Target, an acetyltransferase of the GNAT family from Microlunatus: MSVEVRVPRADEAEAVARCQLDCWRDAYAGLVDPARLGPSLDDVAANVERWHAILAGPARVRVAVEDGRLVGFATVRPGADGAPDHLAALYTRRAHWSTGLGQRLLDAVLGGAPATLRVFRDNERAVRFYARNGFVPDGYEGEEPHWGGVEIGMVRTGRSAHPR

Starting nanobody: QVQLVETGGGLVQPGGSLRLSCAASGFTFKYFFMGWARQVPGKGLEWVSYIYTDGSTYYQDSVKGRFTISRDNAKSTVYLQMNSLKPEDTAVYYCATFIELSAPGLYLVSWGQGTQVTVSS

Predicted structure:
């Protein structure tokens, strides 16, 4: 019943990889070219190895767990040399959309820190969510080369993390 | 564990060509996206080109039509063929490996020590 947000264990690479593929299916099946997306959704072994690499590296990661199953995750690449953090991923399964879980994941992985991100322009739900969290378009817009579709950049200059 | 070793840099006249190679080890090469970034003197690091596991490619506008990225999964090697070189292409070129976490967007896993390309003047 309750959803726990926590740091993933090192042995959870496959669980996160499968959650990511399910989240991609939930979010993008109607937004991008299915002929280009489909092969990515089918490549479980590659995604498991990629998640081993992520969990072994410097990323900050949080997972959302319901009844022993992963239902969402968020990933931040820490900024270097004064650069802002980069929100590399923020997903929840469709059943958890509009429940506040996305906000809990964002707060847990990034807080009020300055950050950049990329998002599909036509993913209106995600764009509105980021706007509510202080992100604004940064002026970048281009064709996403892997799946197609228009991507935009967004940036947040920072918020205080002191109010609990 | 991840190692990326760039070769093929050097001094070339404007209009000339170079081919950069990057030998990769320590990971399953065919599962990772590969790319090239460059550090132009006095500027930050910028992406030049990358190639996905399905063969899809990206080129920054300033190199499109002049540079070609390719990969050989059997040799765990990525290449950058650079033609019609210009003085503004002078930079240290870094090979990089990365993955897709957010679509859109790429997550950098690692990069090499770089190879110098100098286009005279």
């Amino acid at each position: 019943m309750s959803v726990e947000v926590r740091v993933p264990r090192a042995d959870e690479a496959e669980a996160v990889a499968r959650c990511q593929l399910d989240c991609w299916r939930d979010a993008y099946a109607g937004l991008v070219d299915p002929a280009r997306l489909g092969p990515s959704l089918d490549d479980v072994a590659a995604n498991v190895e990629r998640w081993h690499a992520i969990l072994a590296g410097p990323a900050r990661v949080r997972v959302a767990v319901e009844d022993g199953r992963l239902v969402g995750f968020a990933t931040v690449r820490p900024g270097a040399d004064g650069a802002p953090d980069h929100l590399a991923a923020l997903y929840t399964r469709r059943a958890h959309w509009s429940t506040g879980l996305g906000q809990r994941l964002l707060d847990a992985v990034l807080g009020g820190a300055p950050a950049t991100l990329r998002v599909f322009r036509d993913n209106e739900r995600a764009v509105r969510f980021y706007a509510r969290n202080g992100f604004v378009p940064d002026g970048y817009e281009g064709e996403e080369p892997h799946w197609g579709g228009v991507e935009i950049g967004m940036v947040r200059t920072g918020r205080s993390a002191h109010p609990r | 564990q991840v190692q990326l070793v760039e070769t093929g840099g050097g001094l070339v006249q404007p209009g000339g060509s170079l081919r950069l190679s990057c030998a990769a080890s320590g990971f399953t090469f065919k599962y990772f996206f590969m790319g090239w970034a460059r550090q132009v003197p006095g500027k930050g690091l910028e992406w030049v080109s990358y190639i996905y596991t399905d063969g899809s490619t990206y080129y920054q506008d300033s190199v499109k039509g002049r540079f070609t990225i390719s990969r050989d999964n059997a040799k765990s090697t990525v290449y950058l063929q650079m033609n019609s070189l210009k003085p503004e292409d002078t930079a240290v070129y870094y090979c990089a490996t990365f993955i897709e976490l957010s679509a859109p967007g790429l997550y950098l896993v690692s990069w090499g020590q770089g190879t110098q390309v100098t286009v005279s003047s």

Residues are numbered sequentially along each chain, not by an antibody scheme. Every structure and binding outcome here was computed rather than measured.

The site spanned target helices bearing Trp24, Tyr28 and Ala45 to Ile54, strands bearing Thr75, Arg77, Ala88, Tyr91 and Arg118 to Phe120, and a loop around Pro145 and His146. The nanobody's CDR1 lay along the helix containing Glu49, CDR2 met the loop, and CDR3 reached between helices and strands. Each mutant was made from, and compared with, the best design so far, called the template.

## Mutant 1: Ala103Pro

Ala103 in CDR3 packed against target Tyr28, Phe120 and Trp147, and its backbone hydrogen-bonded to Tyr28 and Tyr91. With proline there, predicted affinity increased. Pro103 gave up the Tyr91 bond but kept the rest and reached Trp24. Its ring probably filled this aromatic pocket more fully while stiffening the loop. This mutant became the template.

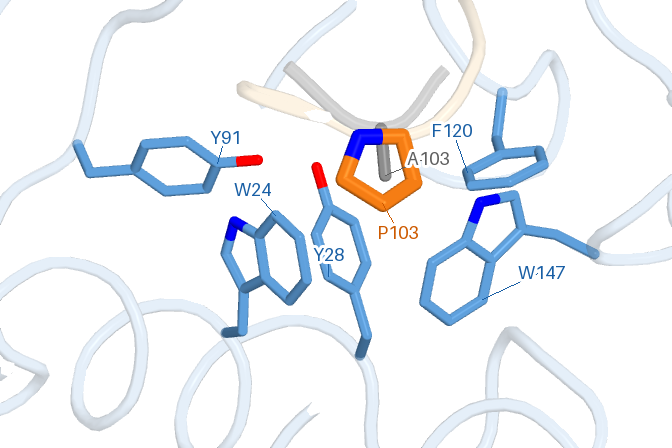
Ala103Pro, with the old side chain gray, the new one orange, and target Trp24, Tyr28, Tyr91, Phe120 and Trp147 blue. The close-ups each come from a single predicted structure, whose polar contacts are dashed; the text goes by what most predictions agree on, which may be fewer bonds.

## Mutant 2: Leu101Trp

Leu101 in CDR3 sat among target Trp51, Ile54, Thr75 and Ala89, with a backbone hydrogen bond to Trp24. The tryptophan mutant was predicted to bind far worse and was dropped. It could not be placed reliably on the target, perhaps because the indole was too large for the pocket.

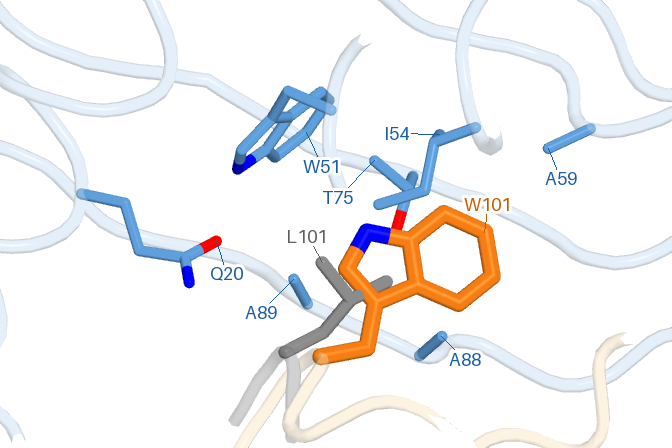
Leu101Trp with target Trp51, Ile54, Thr75 and Ala89.

## Mutant 3: Leu101Phe and Pro104His

Leu101 was replaced together with Pro104, which rested on target Arg118, Val119, Phe120, Glu144 and Glu151. The pair was computed to be strongly unfavorable and was not kept. Phe101 stayed in the pocket but lost the Trp24 bond, while His104 only grazed Tyr28, His86 and Arg118. Either larger side chain could have displaced the loop.

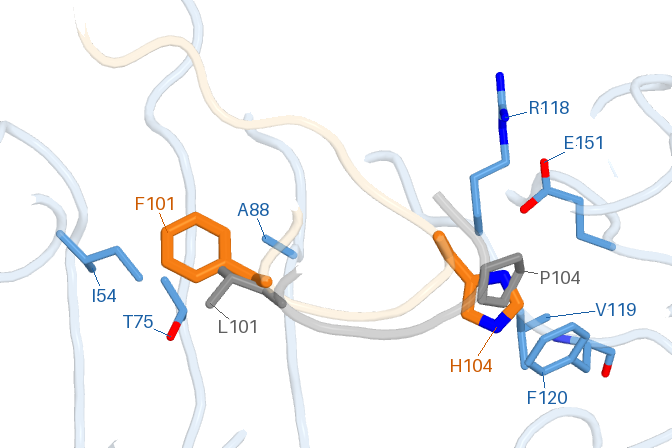
Leu101Phe and Pro104His with target Ile54, Thr75, Arg118, Phe120 and Glu151.

## Mutant 4: Glu100Phe and Pro104Gly

Glu100 in CDR3 hydrogen-bonded to target His146 and Trp147, and Pro104 covered the patch around Arg118. Predicted affinity decreased on replacing both, so the template stayed. Phe100 traded those bonds for packing on Trp24, Glu144, His146 and Trp147, and Gly104 made just a backbone bond to Glu151. Binder Pro103 also lost its Trp24 contact and Tyr28 bond. The cost could not be assigned to either substitution.

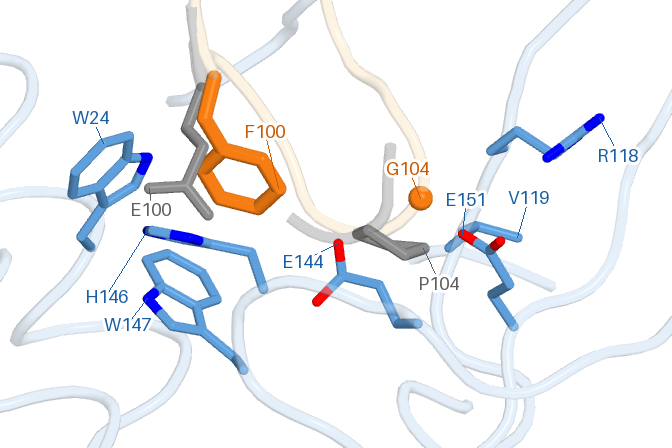
Glu100Phe and Pro104Gly with target Trp24, Arg118, His146, Trp147 and Glu151.

## Mutant 5: Val109Gln

Val109, late in CDR3, only brushed target Ala53. Glutamine was predicted to bind much worse and was discarded. It touched Ala53 just as lightly, so direct contacts did not explain the drop. A nonpolar side chain here may have helped support the loop, and binder Pro103 did lose its packing on Tyr28.

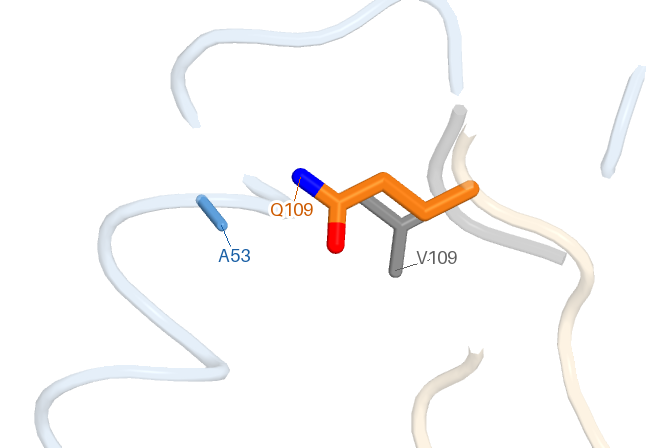
Val109Gln with target Ala53.

## Mutant 6: Val109Ile

The same valine, at the edge of the interface by target Ala53, was changed to isoleucine. This was computed to be favorable, and the mutant became the template. Ile109 lightly touched both Ala53 and Ile54, though binder Glu100 lost its bond to His146. A little more nonpolar bulk may have suited this face of the helix, consistent with the glutamine result.

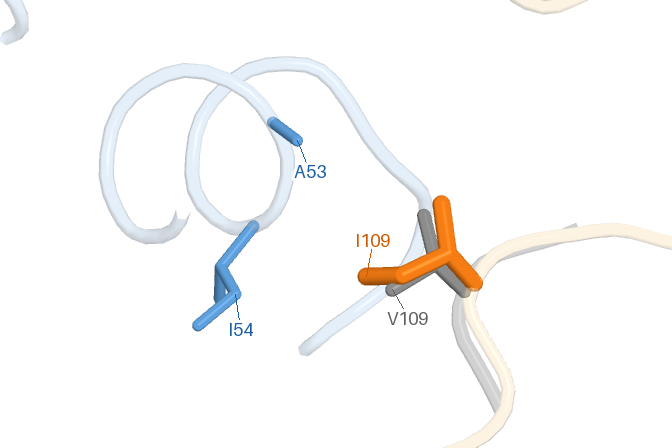
Val109Ile with target Ala53 and Ile54.

## Mutant 7: Pro103Tyr

Pro103 was packed against target Trp24, Tyr28, Phe120 and Trp147. Tyrosine decreased predicted affinity, and proline was retained. Tyr103 made backbone bonds to Tyr28 and Tyr91 but no longer packed on Trp24 or Tyr28. The pocket seemed to prefer a compact residue to another aromatic ring.

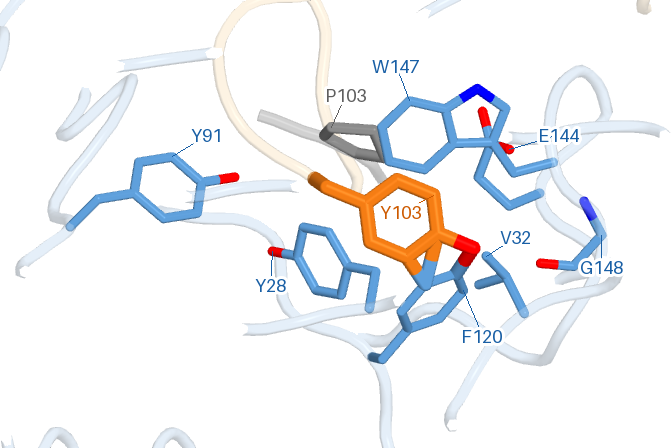
Pro103Tyr with target Tyr28, Tyr91, Phe120 and Trp147.

## Mutant 8: Leu101Pro

Leu101 still occupied the pocket formed by target Trp51, Ile54, Thr75 and Ala89. With proline, predicted affinity fell sharply, and the template was unchanged. Pro101 packed only on Ile54, and the backbone bond to Trp24 was gone. Proline is shorter and constrains the backbone, so it probably left the pocket underfilled and distorted the loop.

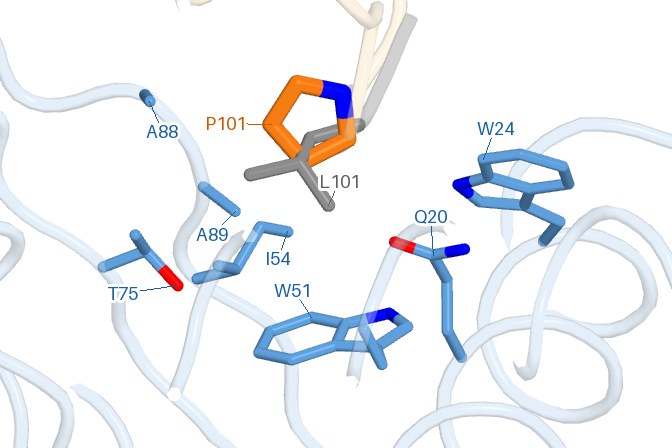
Leu101Pro with target Trp24, Trp51, Ile54, Thr75 and Ala89.

## Mutant 9: Ile99Lys

Ile99 in CDR3 leaned on target Arg50 and Ile54. Lysine was computed to be highly unfavorable and was rejected. No dependable binding mode emerged. A positive charge beside Arg50, in place of nonpolar packing, was a likely cause.

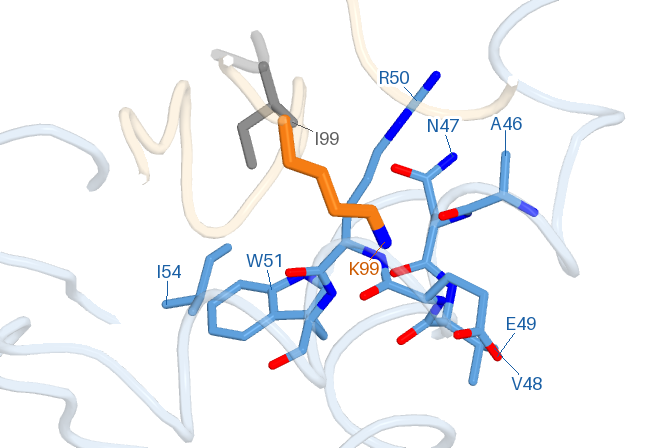
Ile99Lys, laid onto the template's pose, with target Glu49, Arg50, Trp51 and Ile54.

## Mutant 10: Tyr58Gly

Tyr58 in CDR2 packed on target Pro145 and His146 and hydrogen-bonded to the histidine. The glycine mutant was predicted to bind worse and was set aside. Gly58 had no lasting contact with the target. Binder Glu100 regained its His146 bond, but this apparently did not make up for the missing ring.

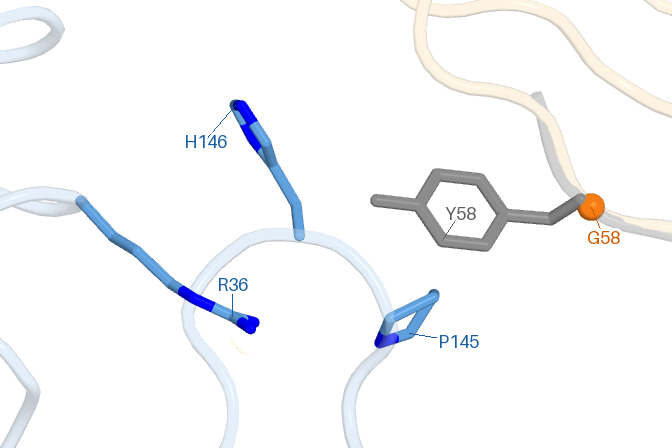
Tyr58Gly with target Arg36, Pro145 and His146.

## Mutant 11: Phe32Pro and Tyr107Phe

Phe32 in CDR1 lay on target Arg50 and Ala53, and Tyr107 in CDR3 on Arg77 and Ala88. Together the substitutions greatly decreased predicted affinity, and neither was kept. The model gave no trustworthy complex. Proline in CDR1 was chemically the more drastic change, but neither was tested alone.

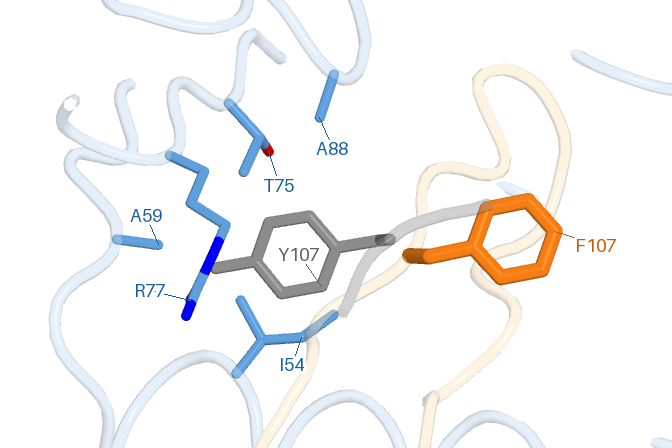
Tyr107Phe, with the mutant laid onto the template's pose, beside target Ile54, Arg77 and Ala88.

## Mutant 12: Leu108Phe

Leu108 in CDR3 made only a glancing contact with target Arg77. Phenylalanine left predicted affinity about the same, so leucine stayed. Phe108 was equally marginal to the interface, suggesting that this position contributed little directly.

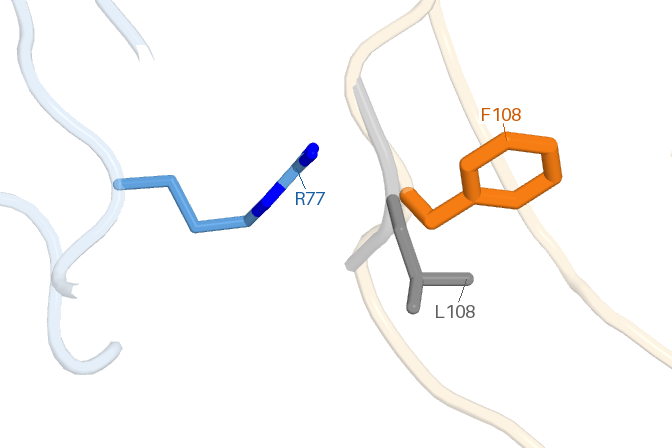
Leu108Phe with target Arg77.

## Mutant 13: Pro104Gly and Tyr107Ile

Pro104 packed on target Arg118, Val119, Phe120, Glu144 and Glu151, and Tyr107 on Arg77 and Ala88. The double mutant was predicted to bind better and became the template. Gly104 formed a backbone bond to His86, and Ile107 packed on Ile54 and Ala88. Binder Pro103 now lay on Arg118 and Val119, Thr28 bonded to Glu49, and Glu100 lost contact with Trp147.

A more flexible turn and a smaller nonpolar side chain may have let CDR3 reseat. Gly104 had also been part of the unfavorable mutant 4, and neither substitution could be credited alone.

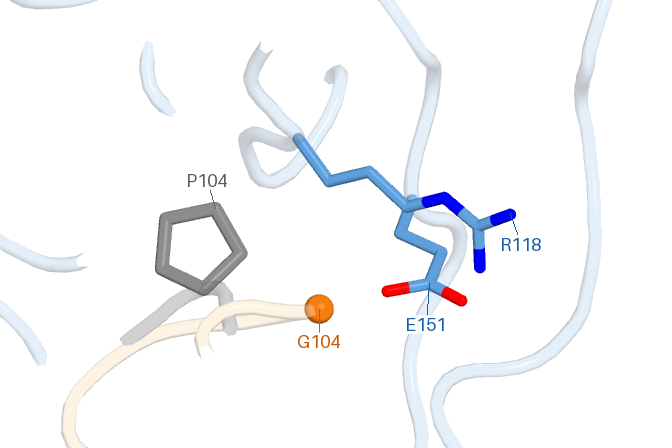
Pro104Gly, with the earlier binder laid onto the mutant's pose, beside target Arg118 and Glu151.

## Mutant 14: Thr57Glu

Thr57 in CDR2 scarcely reached target Pro145. Glutamate was computed to be unfavorable and was not adopted. Its contact was just as faint, leaving the result unexplained, although added negative charge may have been unwelcome near this acidic stretch of the target.

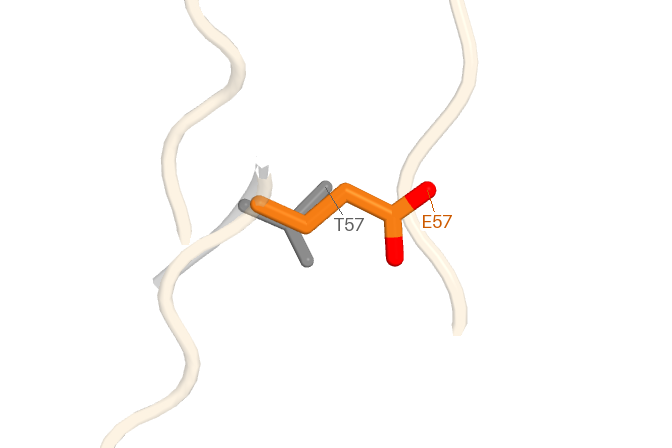
Thr57Glu, with no target residue close enough to be drawn.

## Mutant 15: Tyr52Asp

Tyr52 in CDR2 rested against target Pro145 and His146. Predicted affinity decreased greatly with aspartate, and tyrosine was kept. Asp52 hydrogen-bonded to His146 but lost the packing, and binder Ser56 lost its bond to Arg36. Removing the ring and placing an acid near target Glu144 probably both hurt.

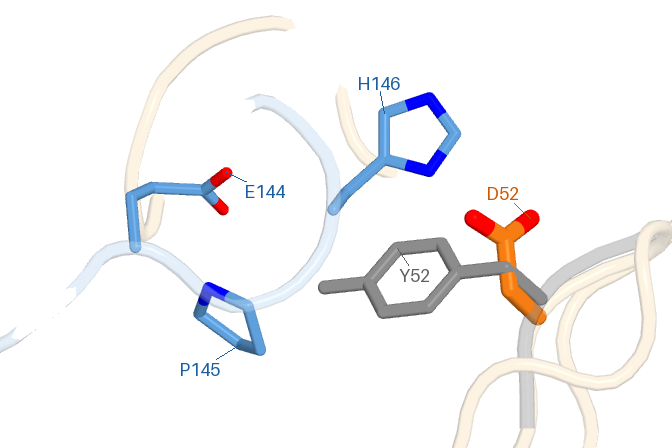
Tyr52Asp with target Glu144, Pro145 and His146.

## Mutant 16: Tyr50Phe

Tyr50 in CDR2 just skimmed target Pro145. The phenylalanine mutant was predicted to bind about equally well, and the template stood. Phe50 made no persistent target contact, so the hydroxyl appeared to matter little.

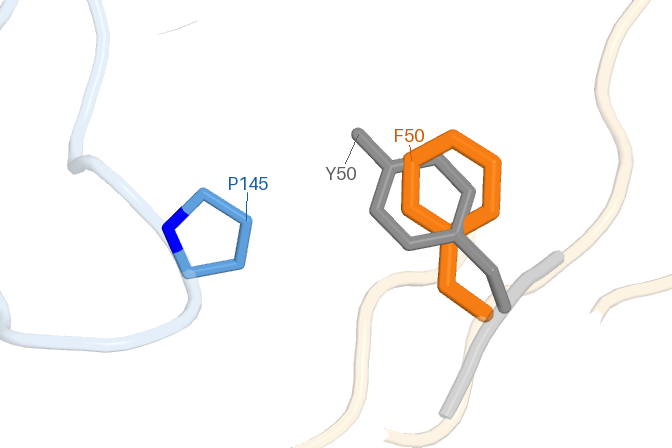
Tyr50Phe with target Pro145.

## Mutant 17: Ser56Thr and Gly104Pro

Ser56 in CDR2 hydrogen-bonded to target Arg36, and the backbone of Gly104 to His86. This pair was computed to be very unfavorable and was dropped. Both bonds disappeared: Thr56 only brushed Pro145 and His146, while Pro104 packed on Arg118 and Glu151. Binder Pro103 left Arg118 and Val119, and Ser102 lost its bond to Ala88. Proline may have undone the reseating of CDR3, but the threonine could also have contributed.

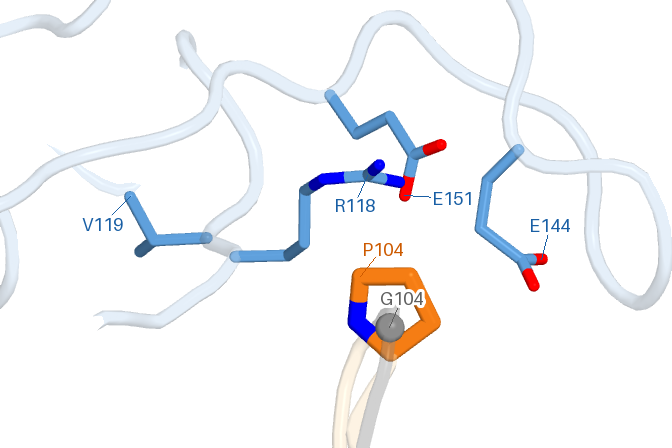
Gly104Pro with target Arg118, Val119, Glu144 and Glu151.

## The resulting design

Mutant 13 was the best overall, carrying Ala103Pro, Pro104Gly, Tyr107Ile and Val109Ile. It was predicted to bind far better than the starting nanobody, and its interface was modelled with confidence.

Final sequence: QVQLVETGGGLVQPGGSLRLSCAASGFTFKYFFMGWARQVPGKGLEWVSYIYTDGSTYYQDSVKGRFTISRDNAKSTVYLQMNSLKPEDTAVYYCATFIELSPGGLILISWGQGTQVTVSS

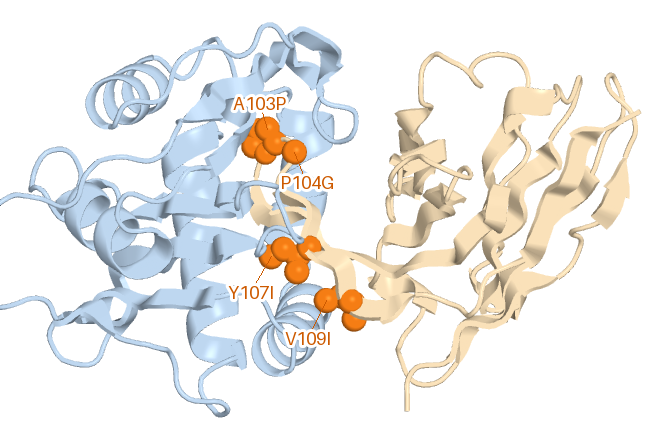
The final complex, with the target pale blue, the binder pale orange, and side chains that differ from the start as orange spheres.

## What the predictions favored

The predictions favored a closely fitted, largely nonpolar CDR3. Binder position 101 preferred leucine in the pocket of target Trp51, Ile54, Thr75 and Ala89, and position 103 preferred proline to alanine or tyrosine. Isoleucines at 99, 107 and 109 lined the target helix from Arg50 to Ile54. Gly104 and Ile107 were supported only as a pair. Hydrogen bonds from the loop's backbone to target Trp24, Arg77, His86 and Tyr91 completed the fit.

In CDR2, the predictions favored the aromatic rings of Tyr52 and Tyr58 against target Pro145 and His146. Ser56 bonded to target Arg36, and CDR1 residues Thr28, Tyr31 and Phe32 held the helix around Glu49 and Arg50, though none of these was varied alone. Positions 50 and 108 tolerated phenylalanine without predicted gain.

The changes to avoid, by these predictions, were tryptophan or proline at 101, tyrosine at 103, lysine at 99, acids at 52 or 57, glycine at 58, and glutamine at 109, where even a light contact with the target did not make the side chain free to change.